# Redesigning a minibinder for a nucleotide pyrophosphohydrolase

The target is a nucleotide pyrophosphohydrolase from Planctomycetota.

Target sequence: MSEKIKRGQRVPVPLLRGQYKLIVQHALADDHRFGQAVLSGGRQQIDVTLAELEDLLGCIVTAANDCHDGELEYALDALYDRLDGILYSYDEMD

Starting binder: SEELAERLSVIADLLVYLARKRVKDEKLKKEVEELFSFLKQIDYEKHPEEVIKAINRLIEILAQQ

Predicted starting complex, target first:
């Protein structure tokens, strides 16, 4: 089951501890446009379009493929799984 | 073309990632690493057909999992 959204609509992507830092470290250069909100309990959230989310996933994939640190690779895998799951929970209309 | 090479690069990166994550058989793991090494070296614009062959092999390997 997926939620219908419009092209270009931003969706909330709540992040676990440390995941925002991974996005900042592996996001494209000079990309600071992700919405930043702090959820109750100190958890961070970004607000992104599905296109931006797909771009983030591509960056994470590349980082994981090039990673030589097992602990970092595990964290990137977990981030990938979370973002991929959120991506597949939406369908664009138009 | 440059557009095709770019699209193949995105697909190849994803398939390598998934194969490296999911494949458990040691012989297939070695083949996946060899495919990854090949895909890092090849010119996607000049040899898209070889990139497509590697992509298809990765898909075949993943389908066995």
């Amino acid at each position: 089951m997926s939620e219908k959204i419009k092209r270009g609509q931003r969706v909330p992507v709540p992040l676990l501890r440390g995941q925002y830092k991974l996005i900042v470290q592996h996001a494209l250069a000079d990309d600071h446009r992700f919405g930043q909100a702090v959820l109750s309990g100190g958890r961070q959230q970004i607000d992104v379009t599905l296109a931006e989310l797909e771009d983030l996933l591509g960056c994470i994939v590349t980082a994981a493929n090039d990673c030589h640190d097992g602990e970092l690779e595990y964290a990137l895998d977990a981030l990938y799984d979370r973002l991929d799951g959120i991506l597949y929970s939406y369908d664009e209309m138009d | 073309s440059e557009e095709l090479a770019e699209r193949l690069s995105v697909i190849a990166d994803l398939l390598v990632y998934l194969a490296r994550k999911r494949v458990k058989d040691e012989k297939l793991k070695k083949e996946v690493e060899e495919l990854f090494s090949f895909l890092k070296q090849i010119d996607y614009e000049k040899h898209p057909e070889e990139v497509i062959k590697a992509i298809n092999r990765l898909i075949e390997i993943l389908a066995q999992q």

All structures and binding outcomes here are computational estimates, and none has been measured.

## The helix face opposite target V61 and Y80

Step 1 changes the starting binder with L18R, K21R and F36E. Predicted binding goes down sharply. Binder L18 originally grazes target Y80, K21 forms a salt bridge with target D81, and F36 rests against target N65. The variant has no reliable bound arrangement. Replacing two hydrophobic side chains with charged ones may be the cost, though no change is isolated.

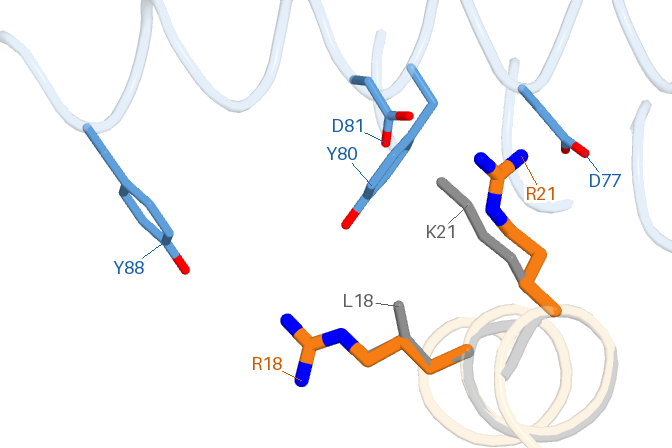
K21R and L18R overlaid on the earlier pose near target D77, Y80, D81 and Y88, with old side chains gray, new ones orange and target residues blue. Each close-up shows one of several predicted models, with close polar atoms joined by dashes; the text counts only contacts that most of the models share.

Step 2 tries Y17Q and F36A. The computed effect on binding is strongly negative. Binder Y17 lies against target V61, A64, D77 and Y80 and hydrogen-bonds to D77. With both this ring and F36 gone, the binder cannot be placed with confidence. Glutamine and alanine probably cover too little surface.

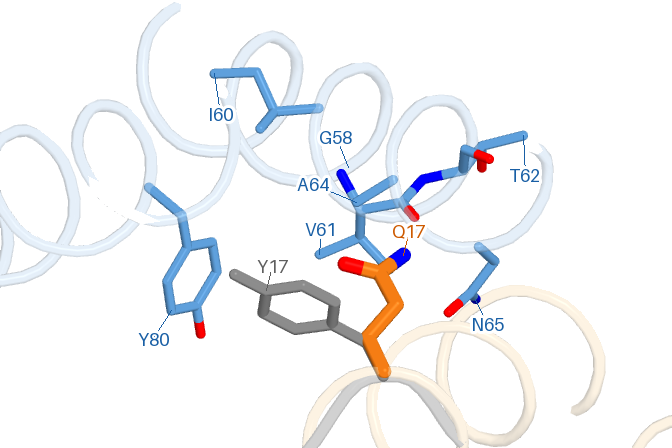
Y17Q overlaid on the earlier pose near target V61, A64, N65 and Y80.

Step 3 introduces L14F and L18F. Under these changes, predicted binding is better. Binder L14 touches only target Y80, whereas F14 also reaches L57, G58 and V61. Binder F18 turns a glancing contact with Y80 into real packing. The larger rings seem to fill this nonpolar patch more completely, although their shares of the gain are unknown. Both carry forward as the running best.

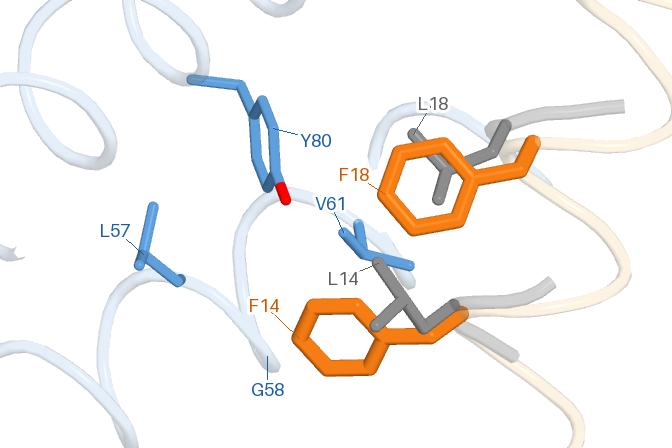
L14F and L18F with target L57, G58, V61 and Y80.

## Hydrogen bonds at target T62 and N65

Step 4 pairs D13Y with F36Y. Modelled with the target, the variant is seemingly a much weaker binder. Binder D13 makes a hydrogen bond to target T62 and a backbone hydrogen bond with N65, the residue that binder F36 covers. No dependable complex emerges with the tyrosines. Either bulk at 13 or a hydroxyl at 36 could disturb this polar spot.

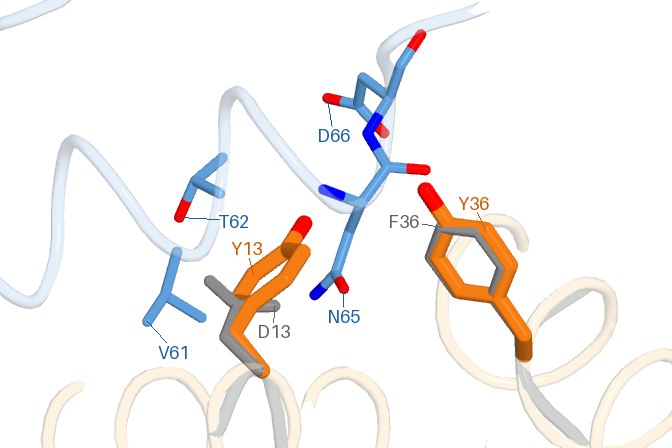
D13Y and F36Y overlaid on the earlier pose near target V61, T62, N65 and D66.

Step 5, with D13N, F18M and R20D, leads to a large predicted affinity loss. Binder R20 normally hydrogen-bonds to the backbone of target N65, a donor role that aspartate cannot fill. The variant also gives up the charge at 13 and the ring against target Y80. Its placement is uncertain, and any of these changes could be responsible.

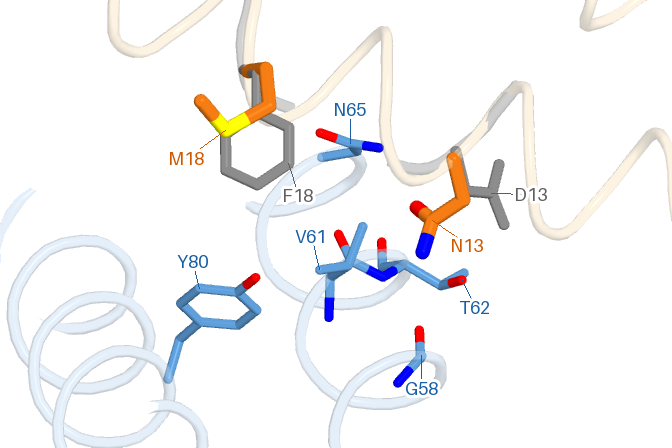
D13N and F18M overlaid on the earlier pose near target T62, N65 and Y80.

## The nonpolar patch and its polar border

Step 6 combines F14L and K21N. Set against the running best, predicted affinity comes out far behind. In the running best, binder F14 spans the nonpolar patch and K21 pairs with target E73 and D77. The variant finds no settled position. Leucine at 14 supports a complex in the starting design, so losing the positive charge may add to the damage.

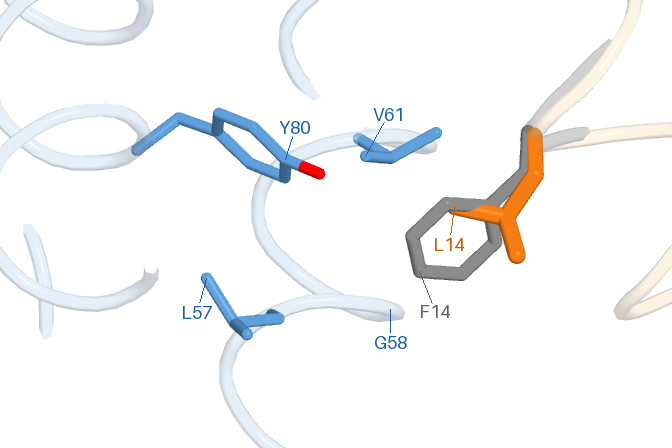
F14L overlaid on the earlier pose near target L57, G58, V61 and Y80.

Step 7 tests F14H with K21N. Predicted binding goes down steeply, with no trustworthy complex. Histidine keeps a ring but is more polar, perhaps a poor match for target L57 and V61. Neutral asparagine again cannot form the salt bridges, so K21N could underlie both this loss and the previous one.

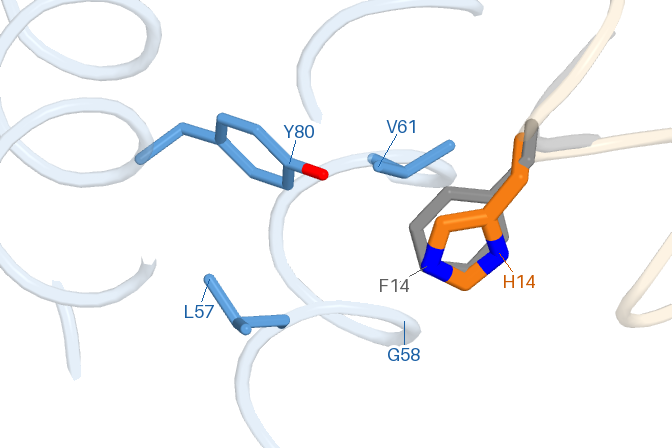
F14H with target L57, G58, V61 and Y80.

Step 8 makes D13E and F18Y. The modelled effect on binding is negative. Binder E13 retains the hydrogen bonds with target T62 and N65. Binder Y18 trades packing against target Y80 for a hydrogen bond, and F14 loses touch with target L57. The new bond apparently fails to repay the lost packing, though the longer glutamate may also shift the helix.

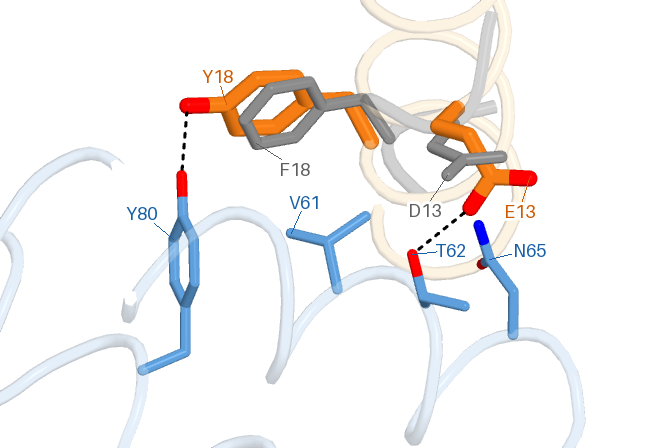
D13E and F18Y with target V61, T62, N65 and Y80.

Step 9 takes D13Y alone. Under this change, predicted binding is far worse. The hydrogen-bonded arrangement at target T62 and N65 gives way to an unresolved complex. A large ring probably fits badly where the small acid sits. D13Y is therefore enough to account for step 4, leaving the effect of F36Y unknown.

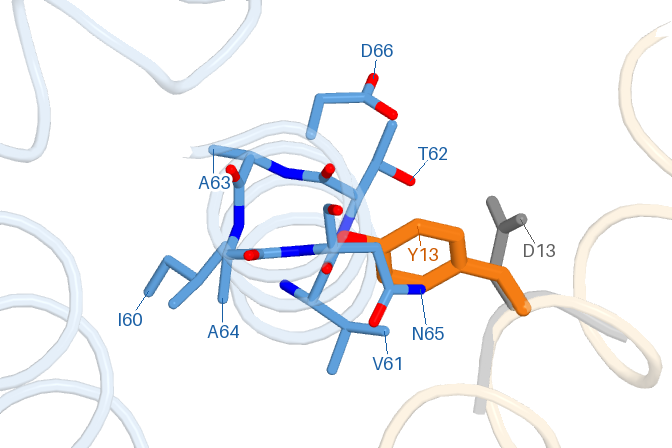
D13Y overlaid on the earlier pose near target V61, T62, N65 and D66.

Step 10 brings together F14L, F36V and K40L. In the model, this variant appears a much weaker binder and lacks a clear docking position. It removes the rings lying on the nonpolar patch and on target N65, while binder K40 only brushes target D66 to begin with. Lost aromatic surface is a plausible cause, but the changes are not separated.

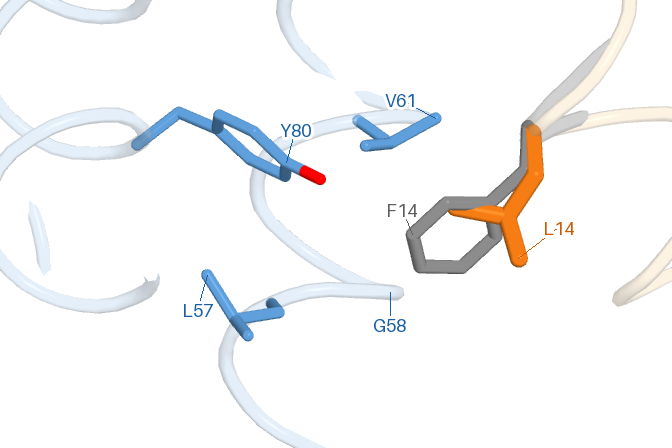
F14L overlaid on the earlier pose near target L57, G58, V61 and Y80.

## Along the binder's first helix

Step 11, V16I, gives approximate parity in predicted affinity. Binder V16 sits against target N65, while I16 only skims it. This contact seems tolerant of a similar branched side chain. The running best keeps valine.

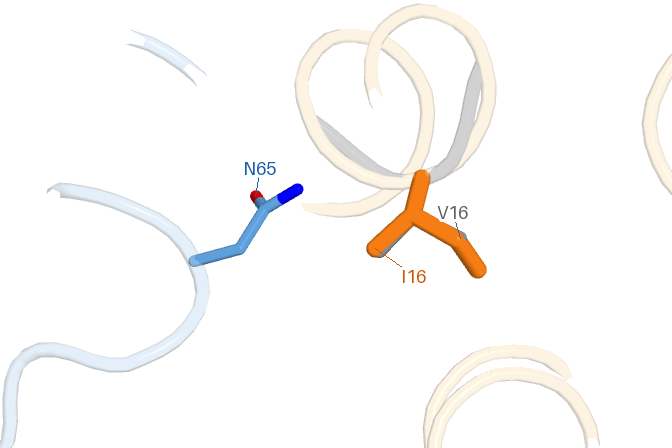
V16I with target N65.

Step 12 applies F14M and R20S. Computed affinity comes out far behind the running best, and no convincing bound geometry remains. Flexible methionine may not reproduce the flat contact of binder F14, and serine is probably too short to reach the backbone of target N65 as R20 does. Either could dominate.

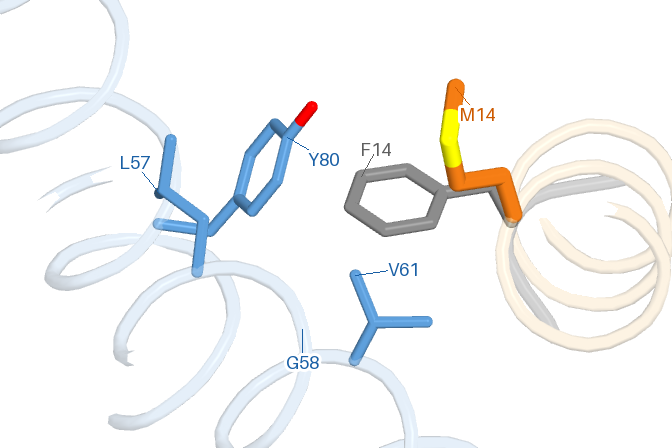
F14M overlaid on the earlier pose near target L57, G58, V61 and Y80.

Step 13 is S9K. Predicted binding goes up. Neither serine nor lysine holds a steady contact with the target, so the contacts do not explain the gain. Lysine's greater helix propensity, or distant attraction to the acidic target, might contribute. K9 joins the running best.

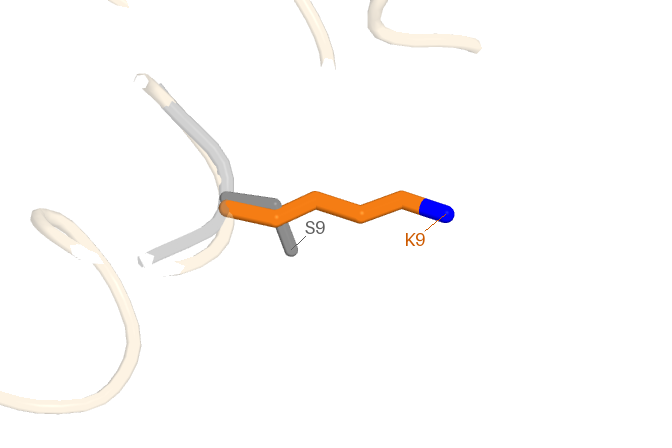
S9K, with no target residue close enough to be drawn.

## Around target E73 and D77

Step 14 combines F18K, K21R and F36E. The expected effect on binding is strongly negative. Charges replace the binder rings against target Y80 and N65, arginine replaces the lysine paired with target E73 and D77, and the complex becomes ill-defined. This echoes step 1, again without singling out one change.

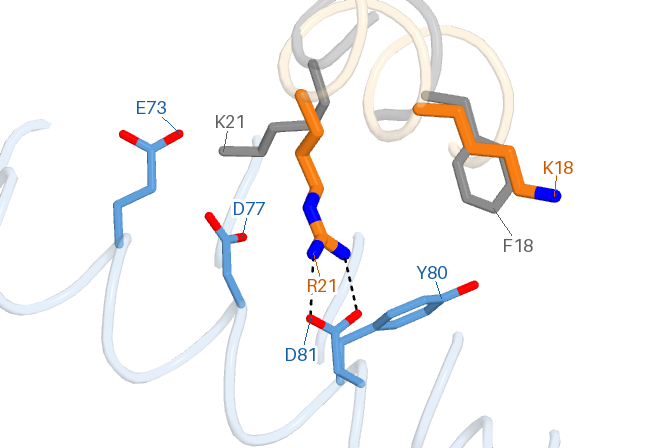
K21R and F18K with target E73, D77, Y80 and D81.

Step 15 tries K21R, L28G and Y44F. Under these changes, modelled binding is better. Binder R21 keeps the salt bridges to target E73 and D77. Binder positions 28, in the second helix, and 44, in a loop, have no lasting target contact before or after. Arginine's broad charged group may span the two acids better, but the credit cannot be assigned. All three changes carry forward. Tolerance of R21 here suggests that the charges at 18 or 36 drive the losses in steps 1 and 14.

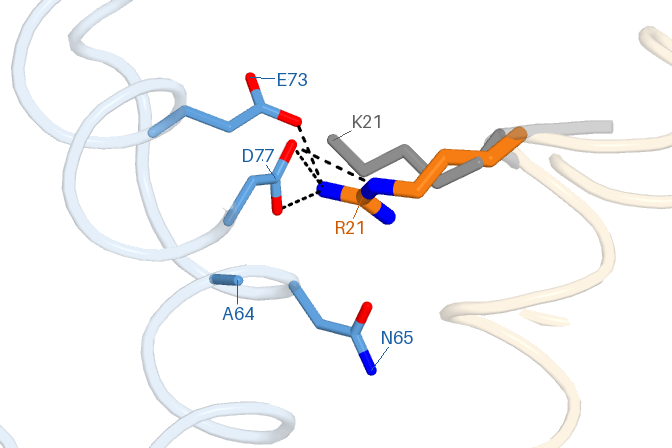
K21R with target A64, N65, E73 and D77.

Step 16 makes D13H, F14Q and Y17R. Modelled in complex, the variant is seemingly a far weaker binder, with no reliable placement. It loses the acid facing target T62, both rings over target V61, and the tyrosine hydrogen bond to target D77. Polar and charged replacements probably suit the nonpolar surface poorly, though their separate effects are unknown.

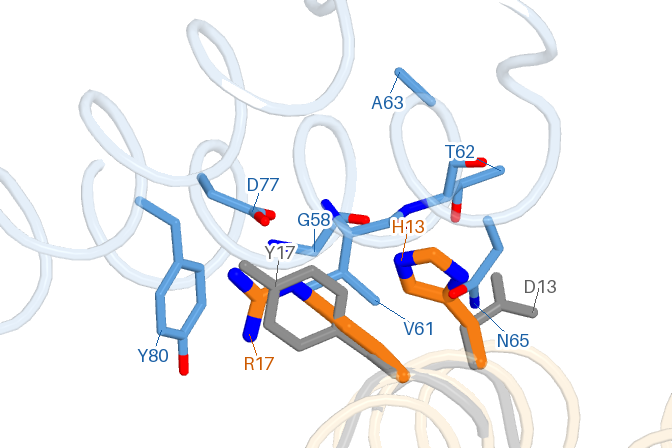
Y17R and D13H overlaid on the earlier pose near target V61, T62, N65, D77 and Y80.

## The whole interface

The overall best is the step 15 design, carrying S9K, L14F, L18F, K21R, L28G and Y44F. It is predicted to bind far better than the start, and its interface is modelled with confidence.

Final binder: SEELAERLKVIADFLVYFARRRVKDEKGKKEVEELFSFLKQIDFEKHPEEVIKAINRLIEILAQQ

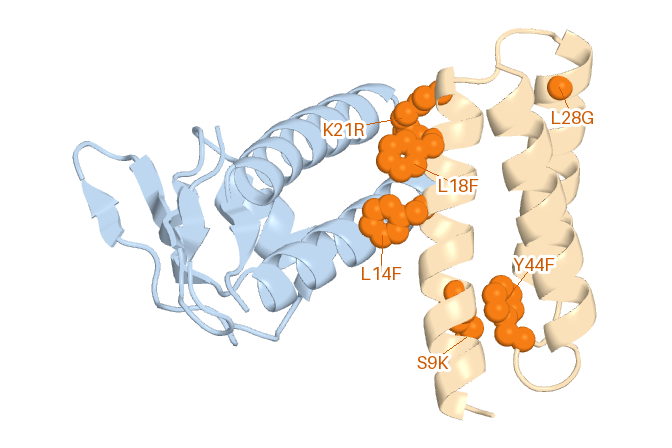
The final complex, with the target pale blue, the binder pale orange and side chains that differ from the start as orange spheres.

The predictions favor an aromatic face on the binder's first helix. F14 covers target L57, G58, V61 and Y80, and F18 adds packing against Y80. Binder Y17 lies over target V61, A64 and Y80 while hydrogen-bonding to D77.

Around that face, they favor a small acid at binder position 13 for target T62 and N65, arginine at 20 for the N65 backbone, and lysine or arginine at 21 for target E73 and D77. Binder F36 and a branched hydrophobic residue at 16 flank target N65, and lysine at 9 helps without a steady contact.

The clearest thing to avoid is tyrosine at binder position 13. On the less certain evidence of combined changes, the predictions also disfavor smaller, more polar or charged replacements for the rings at 14, 17, 18 and 36, and loss of the positive side chains at 20 and 21.